Mutational analysis of a minibinder for a Streptomyces ANTAR domain protein

The target was an ANTAR domain-containing protein from Streptomyces, or possibly one domain of it. Its site was largely helical and combined nonpolar side chains with polar and charged ones.

Target sequence: MGRVVDTVTTQPRKQDAPWPPVRHAGDERATELEQLRTEVAQLREALTYRPVIDQARGMVMAIGRCTPGEAWDVLVAVSQHNNIKLRTVAEQLVATTAGHPLAPPIRHALGQILRSRRHG

Starting minibinder, 68 residues: SLSEEEKRELRREFQELVRRVEEAAAASSSSSSSPEAIAYRYQQAFASSGRPFIRFLRLVLLGEDEDD

In silico complex, binder last:
């Protein structure tokens, strides 16, 4: 029951100041924020759908002979390359063992990424 | 080159290996298991099944049959 109801919103939301929509003169803060938001979403998804994502990491580790961190990077890369959720990548990898073919774009991305990481 | 019967056996074996890892994780509510440790448990379970199972995984995930 991880209800973070939060300690923060025990009080009513005081949403009176809109944050200014400022484009910082350096630029990239928006890009960096986007990357961080993506990473947070992927980590939250992994915590929520842990069994299937853990299974997929193990499959990738076994065929790619890589560490858990490397397998995670592979799954994320496949997810980003195909613009689909990490959970969906993991579910499709696991479903192949039940006879559901892997979608060709996912299989292609997985193979390309594994080949490049194994150096041949 | 895996027959359909062999594929069915390997699918059942996958499910059994997963069930064992998940049972161990659930029984250990202390959860000294990090996500990395659990991933290693799955990898170890899959690798210890032996080469036919790894070939099966490569076939279904990559469409490859190693040069054998």
């Amino acid at each position: 029951m991880g209800r973070v109801v939060d300690t923060v919103t025990t009080q009513p939301r005081k949403q009176d100041a809109p944050w200014p929509p400022v484009r910082h003169a350096g630029d990239e803060r928006a890009t960096e924020l986007e990357q961080l938001r993506t990473e947070v979403a992927q980590l939250r998804e992994a915590l929520t759908y842990r069994p299937v994502i853990d299974q997929a990491r193990g499959m990738v580790m076994a065929i790619g002979r890589c560490t858990p961190g490397e397998a995670w990077d592979v799954l994320v890369a496949v997810s980003q390359h195909n613009n689909i959720k990490l959970r969906t990548v993991a579910e499709q990898l696991v479903a192949t063992t039940a006879g559901h073919p892997l979608a060709p774009p996912i299989r292609h991305a997985l193979g390309q990424i594994l080949r490049s990481r194994r150096h041949g | 080159s895996l027959s359909e019967e062999e594929k069915r056996e390997l699918r059942r074996e996958f499910q059994e290996l997963v069930r064992r890892v998940e049972e161990a994780a659930a029984a250990s509510s202390s959860s000294s298991s990090s996500p990395e440790a659990i991933a290693y448990r799955y990898q170890q379970a899959f690798a210890s099944s032996g080469r036919p199972f790894i070939r099966f995984l490569r076939l279904v995930l990559l469409g490859e049959d190693e040069d054998d």

Every effect described here rests on how a predicted structure was rated at its interface, so structures and outcomes alike were computed, not measured. Each round made one mutation in the parent, the best binder up to that point.

Round 1. Ile54Val shortened a side chain in binder helix 3 that only grazed target Ala62 and Ile63. Predicted affinity was lower than for the parent. Valine kept the same marginal contacts, which left the decline unexplained.

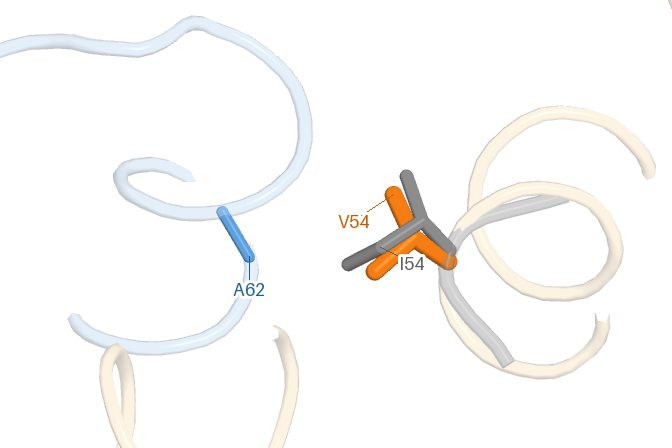
Ile54Val beside target Ala62, with the old side chain in gray, the new one in orange and the target in blue. Only one of the repeated predictions is pictured each time, with dashes for its possible hydrogen bonds; the text follows the consensus of the predictions, so the two can differ.

Round 2. Tyr42Asn replaced an aromatic ring in helix 2 that rested against target Asp54 and Gln55. The modelled interaction became much weaker, and the variant could not be placed reliably on the target. The short amide probably could not cover the surface that the ring had occupied.

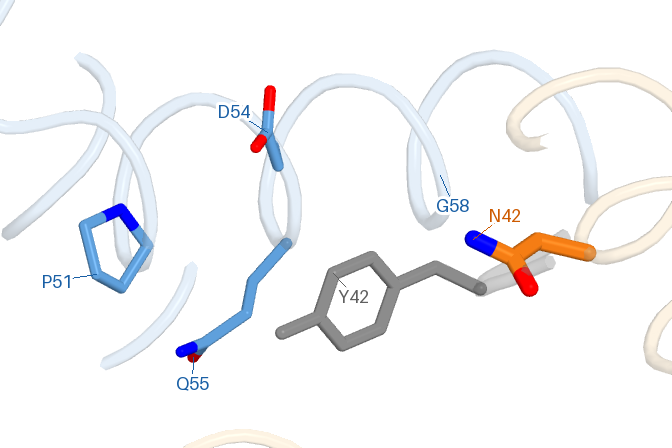
Tyr42Asn laid onto the parent's pose, with target Pro51, Asp54, Gln55 and Gly58.

Round 3. Glu36Asp shortened an acidic helix 2 residue that lay against target Pro68. Predicted affinity was essentially unchanged, and the parent was retained. Aspartate kept that contact and added a salt bridge to target Arg57, whose benefit may have been offset by the cost of removing water from the charges.

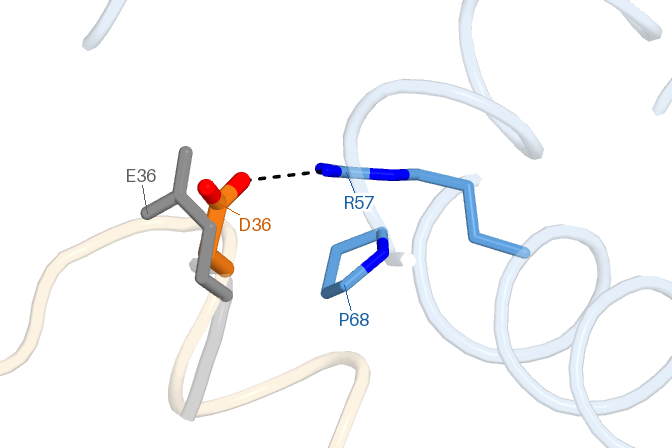
Glu36Asp with target Arg57 and Pro68.

Round 4. Val18Leu enlarged a helix 1 side chain in contact with target Gln55. This weakened the modelled interaction. Leucine met the same residue, so the contacts offered no clear cause, although the more compact valine may have fitted the space better.

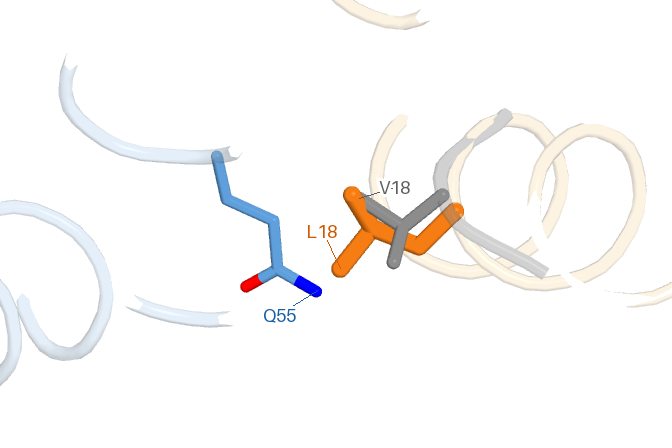
Val18Leu next to target Gln55.

Round 5. Ala39Tyr introduced a ring in helix 2 where alanine had lightly brushed target Asp54, Arg57, Gly58, Met61 and Pro68. Predicted affinity was far lower, with no dependable binding geometry. With so many target residues close to the methyl group, there was probably no room for tyrosine.

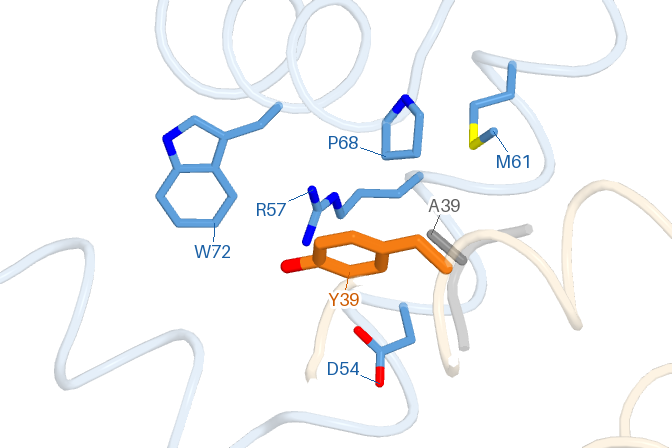
Ala39Tyr superimposed on the parent's pose, with target Asp54, Arg57, Met61, Pro68 and Trp72.

Round 6. Ile54Leu changed the branching of the binder residue at the fringe of target Ala62 and Ile63. The modelled interaction held about level, and isoleucine was kept. Leucine grazed only target Ala62, while binder Arg58 lost both its hydrogen bond to the target Ile63 backbone and its proximity to the like-charged target Arg118. These two changes may have cancelled.

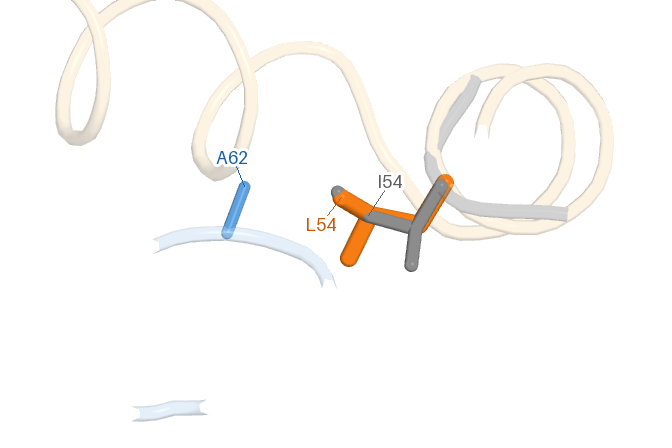
Ile54Leu near target Ala62.

Round 7. Ile38Arg put a positive charge in helix 2, where isoleucine had leaned on target Asp54. Predicted affinity was much higher, and this variant became the parent. Arginine preserved the packing and formed a salt bridge with the same aspartate. The gain probably came from giving the carboxylate a complementary partner in place of a purely nonpolar neighbour.

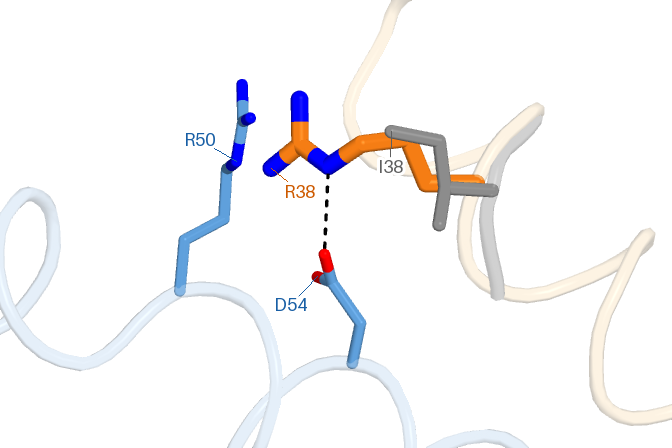
Ile38Arg with target Arg50 and Asp54.

Round 8. Arg38Trp exchanged the arginine paired with target Asp54 for a large, neutral ring system. The modelled interaction was far weaker than the new parent's. Tryptophan still touched the aspartate, but the salt bridge was gone, and a new one between binder Glu36 and target Arg57 did not compensate. Bulk appeared to be no substitute for charge here.

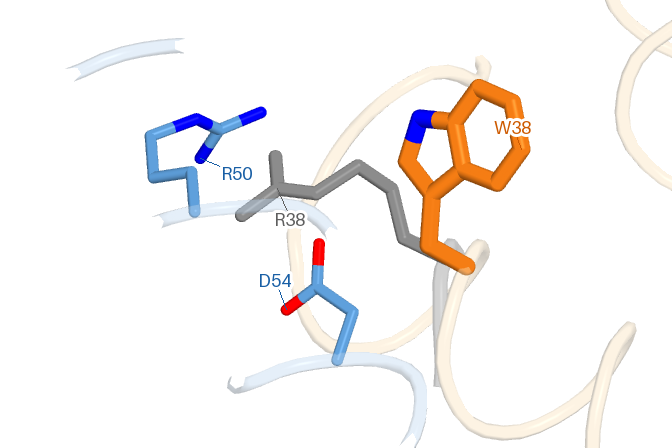
Arg38Trp with target Arg50 and Asp54.

Round 9. Arg38Glu reversed the charge of the side chain bridged to target Asp54. Much lower predicted affinity followed. Glutamate stayed against the aspartate, presumably turning attraction into repulsion, and a new backbone hydrogen bond from binder Ser33 to target Arg50 did not make up the loss.

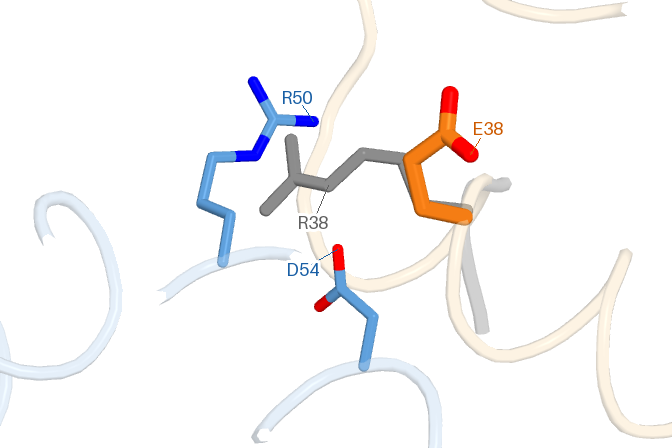
Arg38Glu with target Arg50 and Asp54.

Round 10. Phe56Met substituted a flexible chain for a helix 3 ring that sat against target Thr97. The modelled interaction weakened sharply, and the binder's placement became uncertain. Methionine is also nonpolar, which suggested that the ring's shape mattered, either at the interface or in supporting the binder's fold.

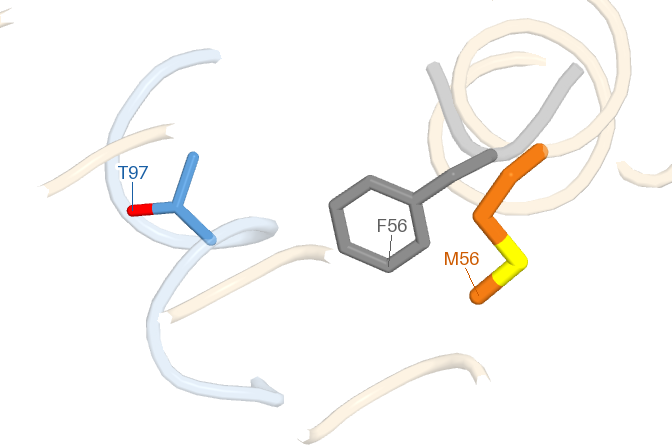
Phe56Met beside target Thr97.

Round 11. Phe14Ile placed a branched aliphatic residue in helix 1, where phenylalanine had contacted target Met59, Val94 and Thr97. Predicted affinity fell steeply, and no well-defined arrangement of the complex emerged. Isoleucine probably lacked the reach and flat surface needed to span this largely nonpolar patch.

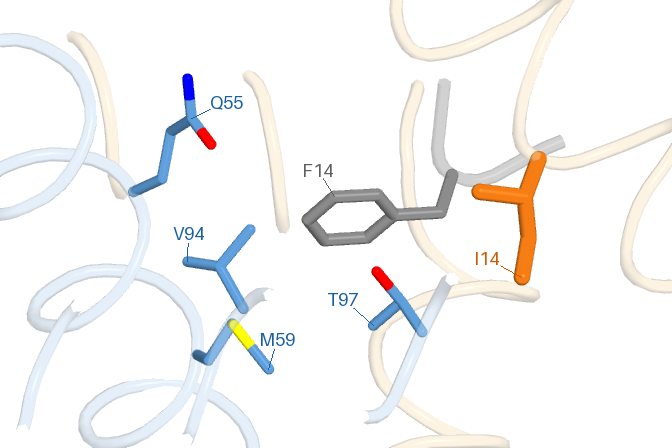
Phe14Ile laid onto the parent's pose, with target Gln55, Met59, Val94 and Thr97.

Round 12. Tyr40Leu replaced a helix 2 ring lying against target Met61 and Pro68. The modelled interaction got stronger, and the mutation was carried forward alongside Ile38Arg. Leucine made only glancing contact with target Met61, so added packing did not explain the gain. Its greater preference for helices, or relief of crowding, may have contributed.

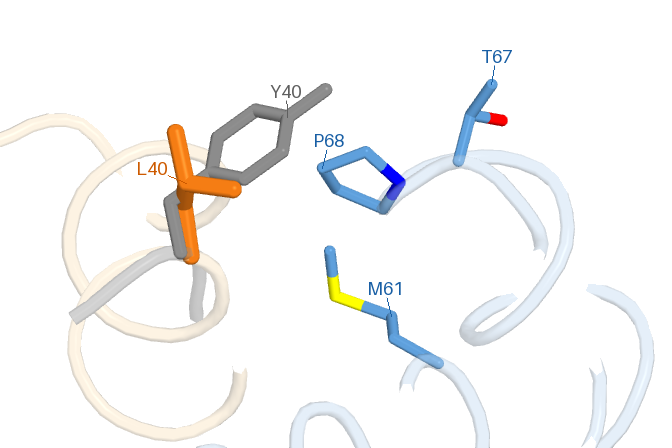
Tyr40Leu with target Met61, Thr67 and Pro68.

Round 13. Tyr42Ser kept a hydroxyl group but removed the ring that covered target Asp54 and Gln55. Predicted affinity was far lower than the parent's, and the variant had no reliable bound position. Together with the asparagine result, this suggested that small polar residues could not replace the broad packing surface of tyrosine.

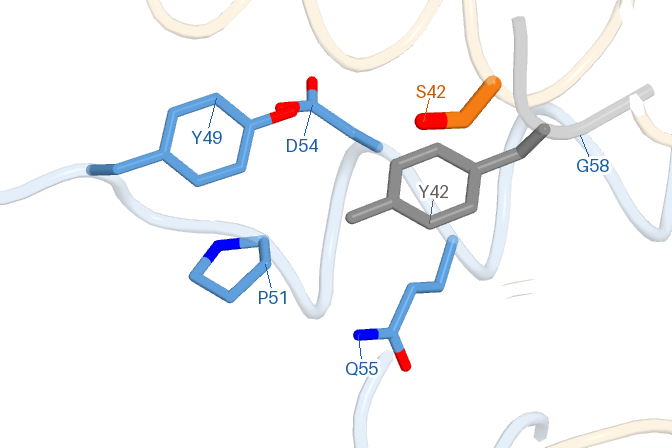
Tyr42Ser superimposed on the parent's pose, with target Tyr49, Pro51, Asp54, Gln55 and Gly58.

Round 14. Gln43Gly removed a helix 2 side chain that contacted target Gly58, Met61 and Ala62. There was little change in predicted affinity, and the mutation was not adopted. Glycine scarcely reached those residues, but binder Glu36 gained a salt bridge to target Arg57, and binder Leu40 and Ile54 settled against target Pro68 and Ala62, respectively. These adjustments may have balanced the loss.

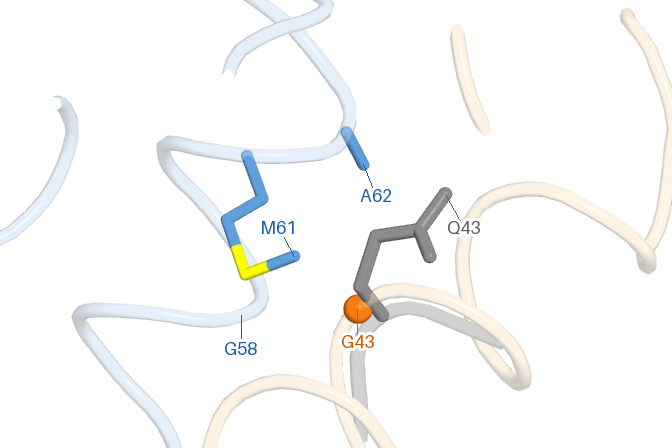
Gln43Gly with target Gly58, Met61 and Ala62.

Round 15. Glu23Ala removed a charge from a helix 1 position that had no persistent contact with the target. The modelled interaction was about as strong as before, so the parent stood. Alanine did not engage the target either, consistent with a position outside the interface.

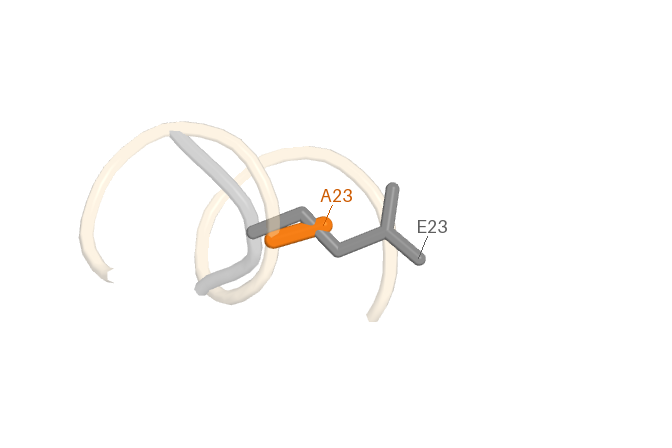
Glu23Ala, with no target residue close enough to be drawn.

Round 16. Leu61Met altered a binder helix 3 residue nestled among target Met59, Ile63, Leu93 and Thr96. Predicted affinity remained similar, and leucine was retained. Methionine gave up target Thr96 and reached target Val60 and Leu110 while keeping the other contacts. This hydrophobic patch apparently accommodated either side chain.

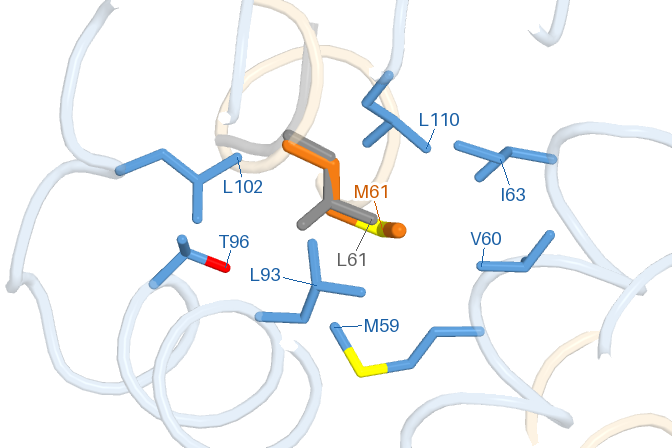
Binder Leu61Met among target Met59, Val60, Ile63, Leu93, Thr96, Leu102 and Leu110.

Round 17. Arg11Phe put an aromatic ring in helix 1, where arginine had stretched along target Thr97, Ala98 and Gly99. The result was a much weaker modelled interaction. Phenylalanine kept the first two contacts but lost target Gly99, while binder Glu36 gained a salt bridge to target Arg57. A long, positive side chain may better suit this end of a target helix, where backbone carbonyls tend to be exposed.

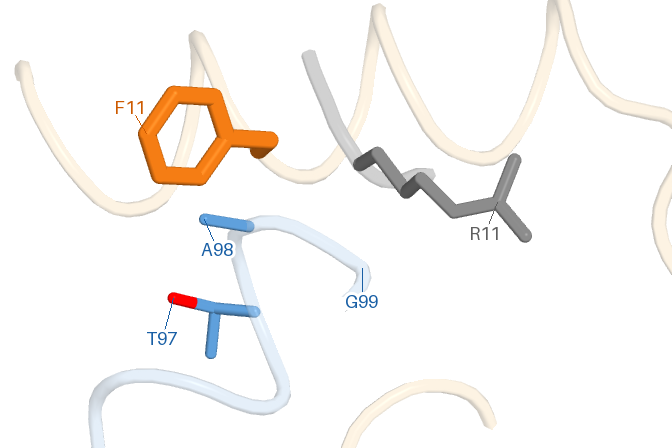
Arg11Phe with target Thr97, Ala98 and Gly99.

The best design was the parent established in round 12, carrying Ile38Arg and Tyr40Leu. Its predicted affinity was far higher than that of the starting design, and its interface was modelled with confidence.

Final sequence: SLSEEEKRELRREFQELVRRVEEAAAASSSSSSSPEARALRYQQAFASSGRPFIRFLRLVLLGEDEDD

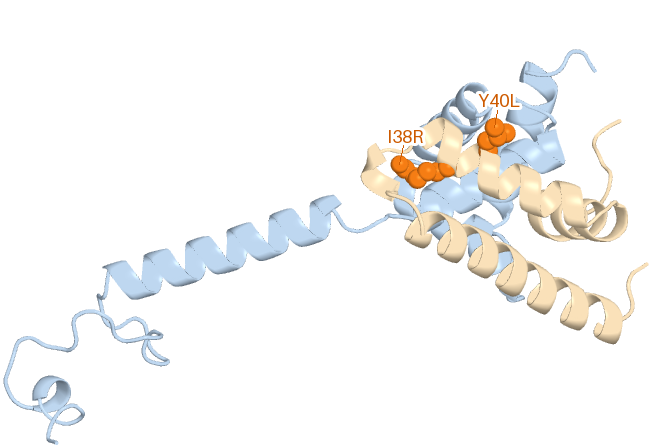
The final complex, with the target in pale blue, the binder in pale orange and the mutated side chains, Arg38 and Leu40, as orange spheres.

Overall, the predictions favored a binder that paired a positive charge with target Asp54 and covered the nonpolar surface around target Met59. Arginine at binder position 38 supplied that charge and far outperformed isoleucine, tryptophan and glutamate. Aromatic rings were preferred at three binder positions: Tyr42 against target Asp54 and Gln55, Phe14 against target Met59, Val94 and Thr97, and Phe56 against target Thr97. Binder Leu57, Leu61 and Leu62 added hydrophobic packing around target Ile63, although only position 61 was varied, and it accepted methionine.

Elsewhere on the binder, the predictions favored arginine over phenylalanine at 11, valine over leucine at 18, leucine over tyrosine at 40, and isoleucine or leucine over valine at 54. Positions 23, 36 and 43 tolerated the mutations tried, and a salt bridge to target Arg57 brought no evident benefit. The main changes to avoid, according to the models, were loss of the positive charge at 38, a bulky ring at 11 or 39, and removal of the rings at 14, 42 and 56.